The binder covered a surface of a Brucella phage protein built mainly from β-strands, with a stretch of helix and some loops alongside. Every structure and binding effect described here came from computation, and none from measurement.

Target sequence: MTHVKTQIRNGVIEVLKALPDFASAHSASRMLRKFQSTDFPLAIVSVSENVAVSGANGTPGHRQLQRDMQISVTIGIHEETSDAEDTLDELSVLVEKTLAKPSSLGVGKLLFWRYNGSAEPTGQPTEDGLMLIQTLNFSCSVRTTDTDPTTII

Starting binder: SRKERMLRILNKQFTNKEFKYDGKTYRVDGKFEFKDGYLYAYLKVTDLDTGKSAKASVKFEAPKDPIAFFFLTGLVQVEVNNLAFKVERQ

Modelled complex:
Amino acid sequence: MTHVKTQIRNGVIEVLKALPDFASAHSASRMLRKFQSTDFPLAIVSVSENVAVSGANGTPGHRQLQRDMQISVTIGIHEETSDAEDTLDELSVLVEKTLAKPSSLGVGKLLFWRYNGSAEPTGQPTEDGLMLIQTLNFSCSVRTTDTDPTTII
Amino acid sequence: SRKERMLRILNKQFTNKEFKYDGKTYRVDGKFEFKDGYLYAYLKVTDLDTGKSAKASVKFEAPKDPIAFFFLTGLVQVEVNNLAFKVERQ
């Protein structure tokens, strides 16, 4: 059994891996490893959690926790320069459309799923072209008990 | 030096910098230092309409090359977005 945060992160990674438009998809911890040009276009998924007791005061060990999740999807491309921003926009459309259906993540009941917008793209020239990244933000919430962070209830 | 260049880039991108999140305007104020083979980021994000803020400290292994540094700036942006999310929910 894995933490619900891990289930959400892996669900997003697997959905993005299934898209032919991405050569690879990874968790954020993989950014310590050097990437090859053939890894692009890539997606990097990070999930952050904020936990609150879900309003009802319960006995310790029997409380429900609401786990609010911030999901960040960073799209990275490395291309010849003239179309790179258009390619990034096209990949962003694909990610937004694909993740608009959170049931495809294969996780339990989400209280909601929301797209929160994107950061401005950033980039730098390389010897072989232009590298661009852009991070798209999503949020959701799940409930677990305070004794079991692995089961969405 | 390479470290000084990295700090200048991080400061330009993440110090006294306004950004939009979920239709609202925030400001990030980051401080960055290299110590003992790590890059430390001390981040504060403020909702400019309400004055509410949130802070975090994160550390990363110091990047060994420019591509690793570029992805590190992406990870800093993720932490900035997480702080905006926390501020929004206060």

The binder laid its second helix across this surface, while Y21 in its first strand and D22 in the adjoining loop reached the target's N116. Each design was made from the best sequence so far, called the template, and compared with it. Mutated positions always belong to the binder.

## Design 1: positions 59 and 89

Changing K to V at position 59 and R to S at position 89 probably loosened binding. K59, in the fourth strand, had made no steady contact with the target, whereas R89, near the end of the second helix, had formed a salt bridge with the target's D68. Serine is too short and lacks the charge to replace it. That loss may have mattered, but the variant could not be placed reliably, and the two mutations were not tested separately.

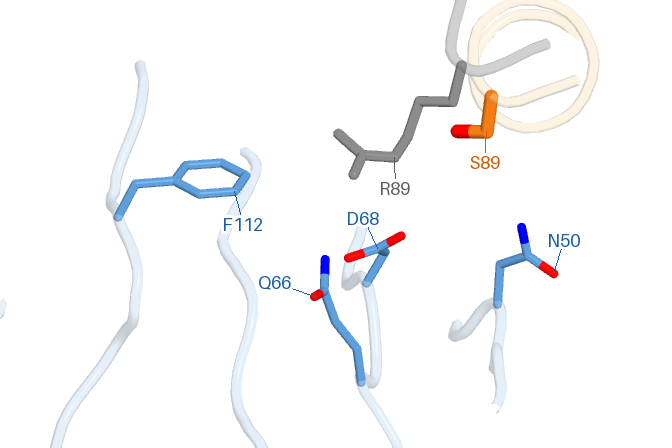
R to S at position 89 near the target's N50, Q66 and D68, with the old side chain gray, the new one orange and target residues blue. Each close-up shows one of several predicted models, with close polar atoms joined by dashes; only those that persist from model to model count as bonds in the text.

## Design 2: position 71

With F to Y at position 71, binding was expected to be weaker than the template's. F71, on the second helix, had sat in a hydrophobic patch formed by the target's M31, F35, F40, L42, I44, M131 and I133. Tyrosine gave no dependable model of the complex. Its hydroxyl plausibly added bulk and polarity where neither was easily accommodated.

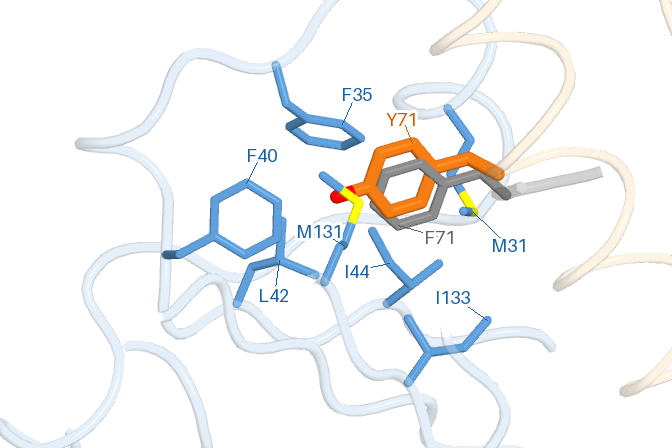
F to Y at position 71, with the target's M31, F35, F40, L42, I44, M131 and I133.

## Design 3: position 13

Q to R at position 13 produced no change in predicted affinity. Q13, on the first helix, had only grazed the target's T122. The longer arginine rested against it, while the binder's F71 lost contact with the target's L42 and I44. With no net benefit, the template was retained.

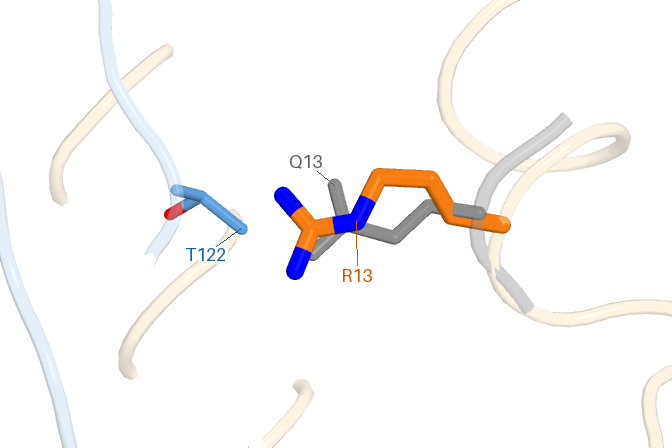
Q to R at position 13, beside the target's T122.

## Design 4: position 82

For N to D at position 82, computed binding went down. N82, on the second helix, had lain against the target's Q70, and the variant's placement was uncertain. Aspartate has nearly the shape of asparagine, so the likely cause was its negative charge, or its inability to donate a side-chain hydrogen bond among neutral polar neighbours.

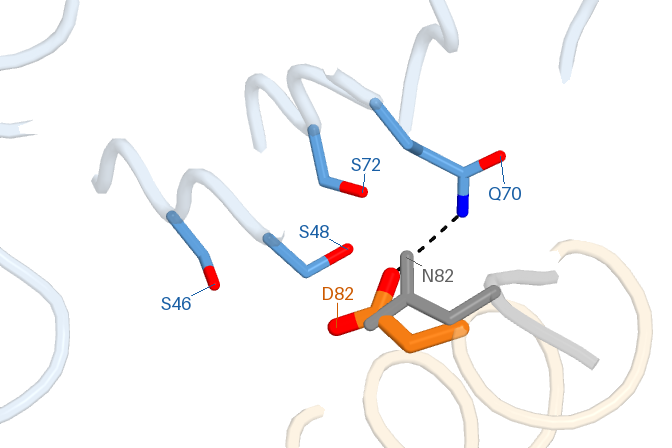
N to D at position 82, with the target's S46, S48, Q70 and S72.

## Design 5: position 21

Mutating Y to L at position 21 was likely to make binding poorer. Y21 had hydrogen-bonded to the target's Q70 and N116 and lain against N116 and N137. No convincing complex emerged with leucine, which has neither the hydroxyl nor the flat ring. This design alone could not show which feature mattered.

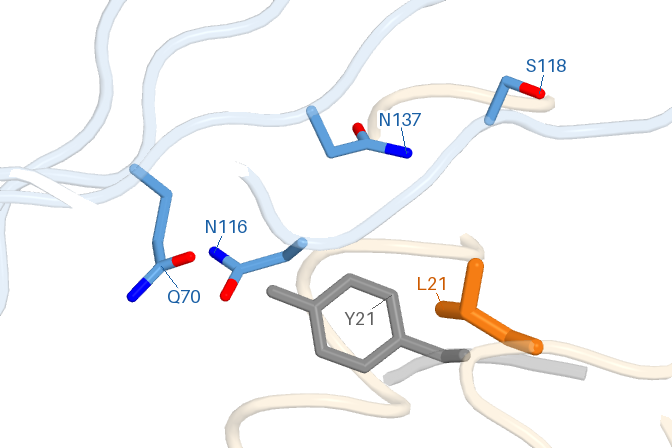
Y to L at position 21, with the target's Q70, N116, S118 and N137.

## Design 6: position 66

The variant with P to L at position 66 was predicted to bind worse. P66, early in the second helix, had only brushed the target's Q124, so its contacts did not explain the result, and the variant had no reliable placement. Proline often helps to start a helix, and its role may have been structural.

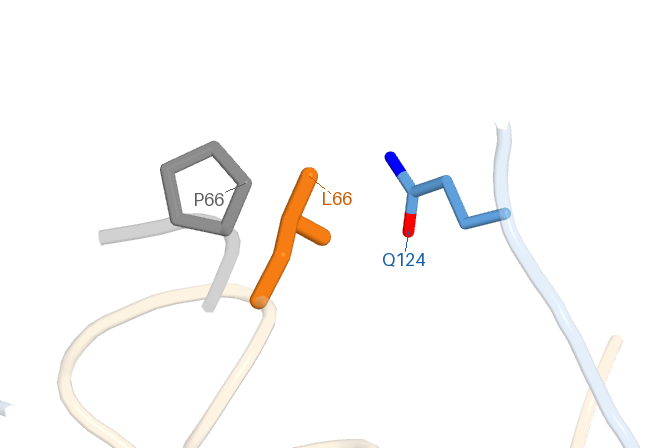
P to L at position 66, near the target's Q124.

## Design 7: positions 13 and 89

Q to N at position 13, together with R to E at position 89, probably weakened binding. The first mutation shortened a side chain that had scarcely reached the target's T122. The second put a negative charge where arginine had paired with the target's acidic D68. Repulsion was a reasonable explanation, although no trustworthy complex was obtained and neither mutation was isolated.

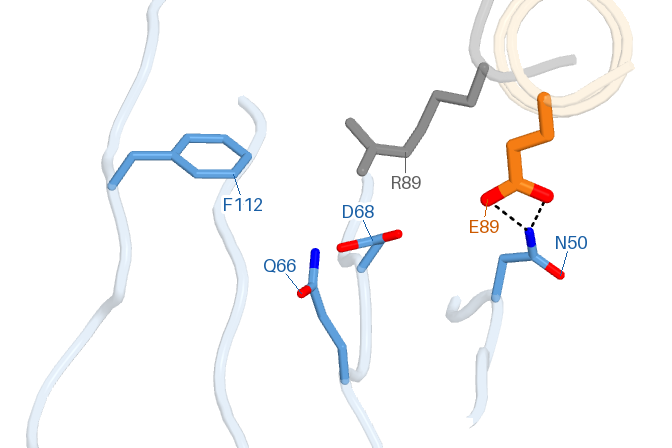
R to E at position 89, with the target's N50, Q66, D68 and F112.

## Design 8: position 22

For D to I at position 22, binding was expected to be on par with the template's. D22 had made a salt bridge with the target's R114 and a backbone-to-backbone hydrogen bond with N116. Isoleucine lost both and simply leaned on N116. The binder's Y21 also lost its contacts with the target's N116, and F71 its contact with F35. The salt bridge thus appeared dispensable, perhaps because exposed ion pairs compete with water. The template stayed unchanged.

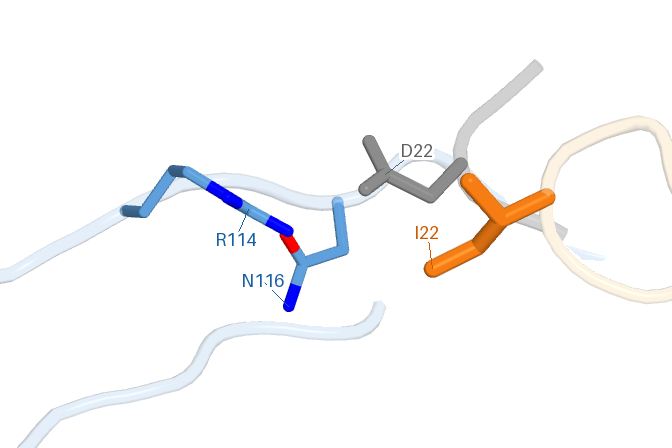
D to I at position 22, with the target's R114 and N116.

## Design 9: position 21

Y to Q at position 21 brought a loss in predicted affinity and left the binding arrangement unresolved. Glutamine could in principle have hydrogen-bonded to the target's Q70 and N116, as tyrosine had. Since polar glutamine and nonpolar leucine both fell short, the aromatic ring seemed the likelier requirement.

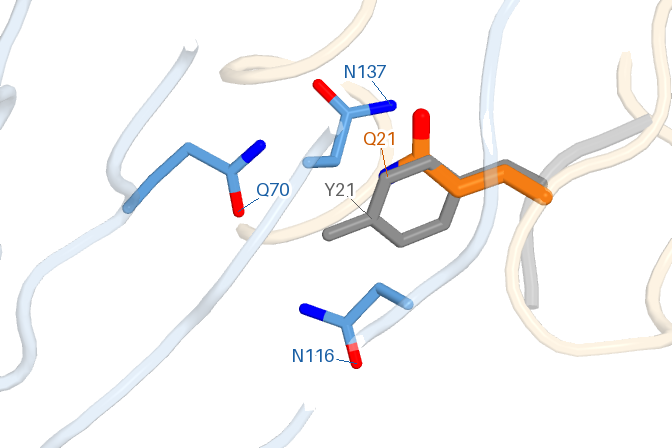
Y to Q at position 21, laid onto the template's pose, with the target's Q70, N116 and N137.

## Design 10: position 13

With Q to W at position 13, modelled binding dropped. The slight contact of Q13 with the target's T122 gave way to a complex that could not be modelled with confidence. Because the long but flexible arginine had been tolerated, the rigid bulk of tryptophan may have been the difficulty.

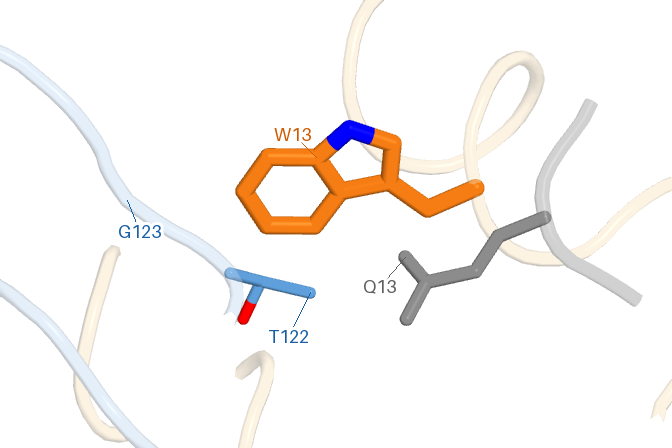
Q to W at position 13, near the target's T122 and G123.

## Design 11: position 71

F to M at position 71 was likely to make binding far better. Methionine kept phenylalanine's contacts with the target's M31, F35 and F40, but not those with L42, I44, M131 and I133. Further along the helix, the binder's N81 gained a backbone hydrogen bond to the target's Q70, and N82 also hydrogen-bonded to Q70. Meanwhile, the binder's Y21 lost its hydrogen bond to the target's N116, and E88 its salt bridge with R114.

A slimmer, flexible hydrophobic side chain may have let the helix settle more comfortably than either aromatic ring had, despite touching less of the patch. This design became the template.

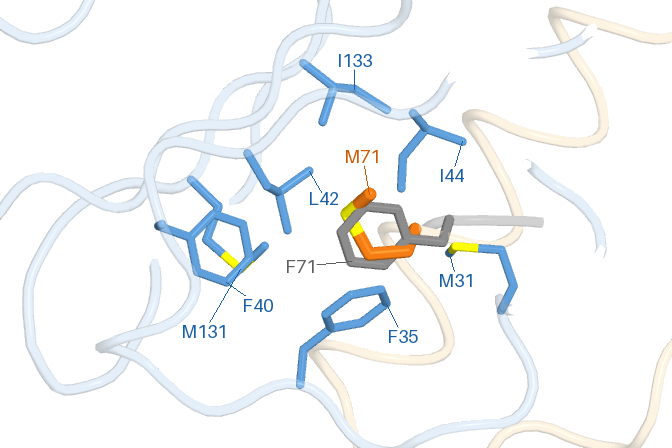
F to M at position 71, with the target's M31, F35, F40, L42, I44, M131 and I133.

## Design 12: position 81

The variant with N to S at position 81 was computed to bind better. Serine preserved the backbone hydrogen bond to the target's Q70 and the hydrogen bond to N137, without asparagine's additional packing against N137. The binder's M71 also reached the target's I44. The smaller residue may have relieved crowding while still supplying a polar partner. The mutation joined M71 in the template.

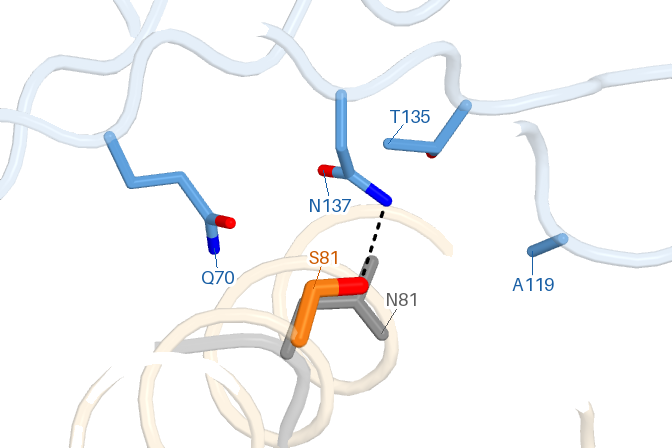
N to S at position 81, with the target's Q70, A119, T135 and N137.

## Design 13: position 70

F to P at position 70 probably made binding looser. F70 had spanned the target's T122, G123, Q124, M131, L132 and I133, but proline touched only G123 and Q124, and the binder shifted. Its R2 and R5 found new hydrogen bonds to the target's Q124 and the backbone of G123, respectively. However, the binder's Q13 left the target's T122, Y21 left N137, and D22 lost its backbone bond to N116. The new bonds apparently could not offset the missing ring and proline's tendency to distort a helix.

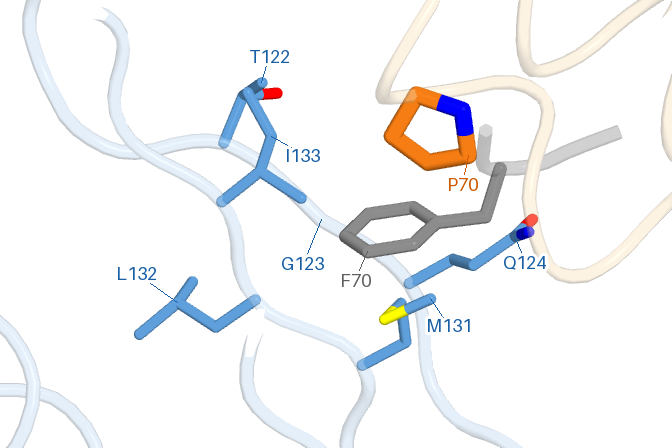
F to P at position 70, with the target's T122, G123, Q124, M131, L132 and I133.

## Design 14: position 21

With Y to F at position 21, binding was expected to match the template's. Phenylalanine still lay against the target's Q70, N116 and N137, although tyrosine's hydrogen bond to Q70 was gone. The binder's S81 and N82 also lost their bonds to the target's Q70, while Q77 gained contact with T135. Alongside the leucine and glutamine results, this suggested that the ring mattered more than the hydroxyl. The template kept Y21.

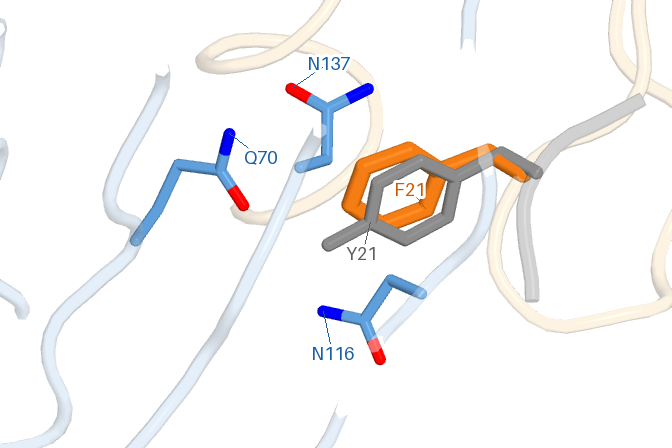
Y to F at position 21, with the target's Q70, N116 and N137.

## Design 15: position 71

M to R at position 71 caused a large loss in predicted affinity, with no credible bound arrangement. M71 had nestled against the target's M31, F35, F40, L42 and I44. Arginine is also flexible, but it is longer and charged, and burying that charge in a hydrophobic patch was probably costly.

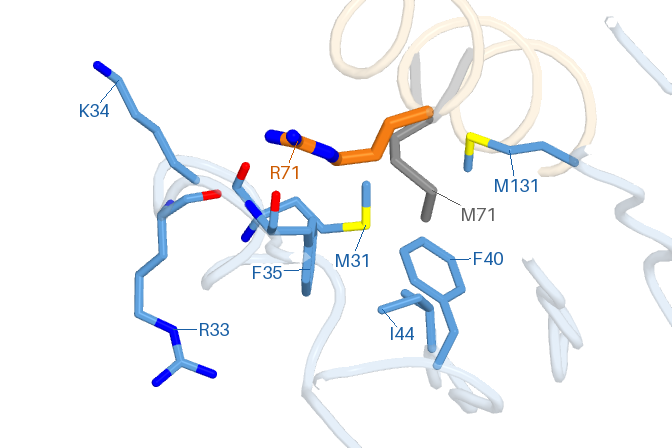
M to R at position 71, laid onto the template's pose, with target residues including M31, F35, F40, I44 and M131.

## Design 16: positions 13 and 22

For Q to R at position 13 combined with D to N at position 22, computed binding went up. R13 rested on the target's T122, as Q13 had in this template. N22 gave up aspartate's salt bridge with the target's R114 and its additional hydrogen bond to N116, but lay against both residues and kept the backbone bond to N116. The binder's Y21 regained its hydrogen bond to the target's N116, while S81 lost its backbone bond to Q70 and R89 its packing against D68.

These exchanges did not clearly explain the gain. R13 alone had been neutral only on an earlier template, so neither mutation could take sole credit. Both were kept.

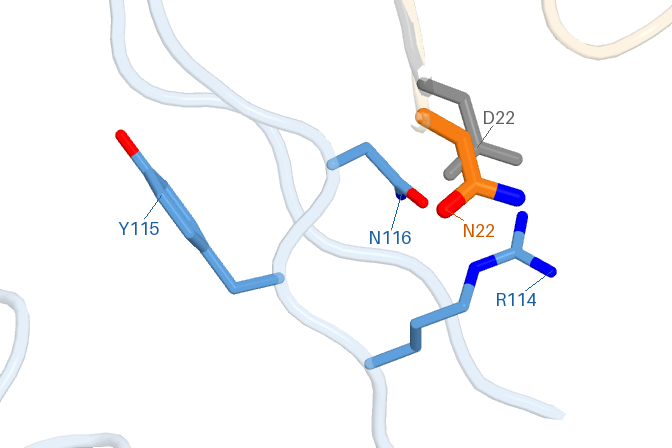
D to N at position 22, with the target's R114, Y115 and N116.

## The resulting binder

Design 16, carrying R13, N22, M71 and S81, was the best overall. It had a confidently modelled interface and was predicted to bind far better than the starting binder.

Final binder: SRKERMLRILNKRFTNKEFKYNGKTYRVDGKFEFKDGYLYAYLKVTDLDTGKSAKASVKFEAPKDPIAFFMLTGLVQVEVSNLAFKVERQ

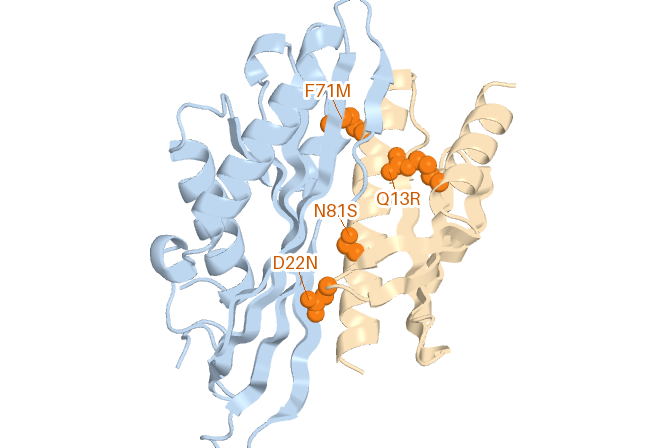
The final complex, with the target pale blue, the binder pale orange and the side chains that differ from the start as orange spheres.

The predictions favored a binder whose second helix met the target with hydrophobic residues at one end and mostly polar ones toward the other. Position 71 did best with flexible, nonpolar methionine against the target's M31 and F35, and position 70 with phenylalanine spread over T122 to Q124 and M131 to I133. The binder's I67, L75, V78 and F85 added packing but were never varied. Further along, the predictions favored a small hydrogen-bonding residue at position 81 facing the target's N137, and neutral asparagine at 82. They were also consistent with keeping a positive charge at 89 opposite the target's D68.

Outside that helix, position 21 called for an aromatic ring against the target's Q70, N116 and N137. Position 22 needed no negative charge, and asparagine there did well together with arginine at 13. The predictions argued against tyrosine or arginine at 71, proline at 70, aspartate at 82, tryptophan at 13, leucine or glutamine at 21, and leucine in place of proline at 66.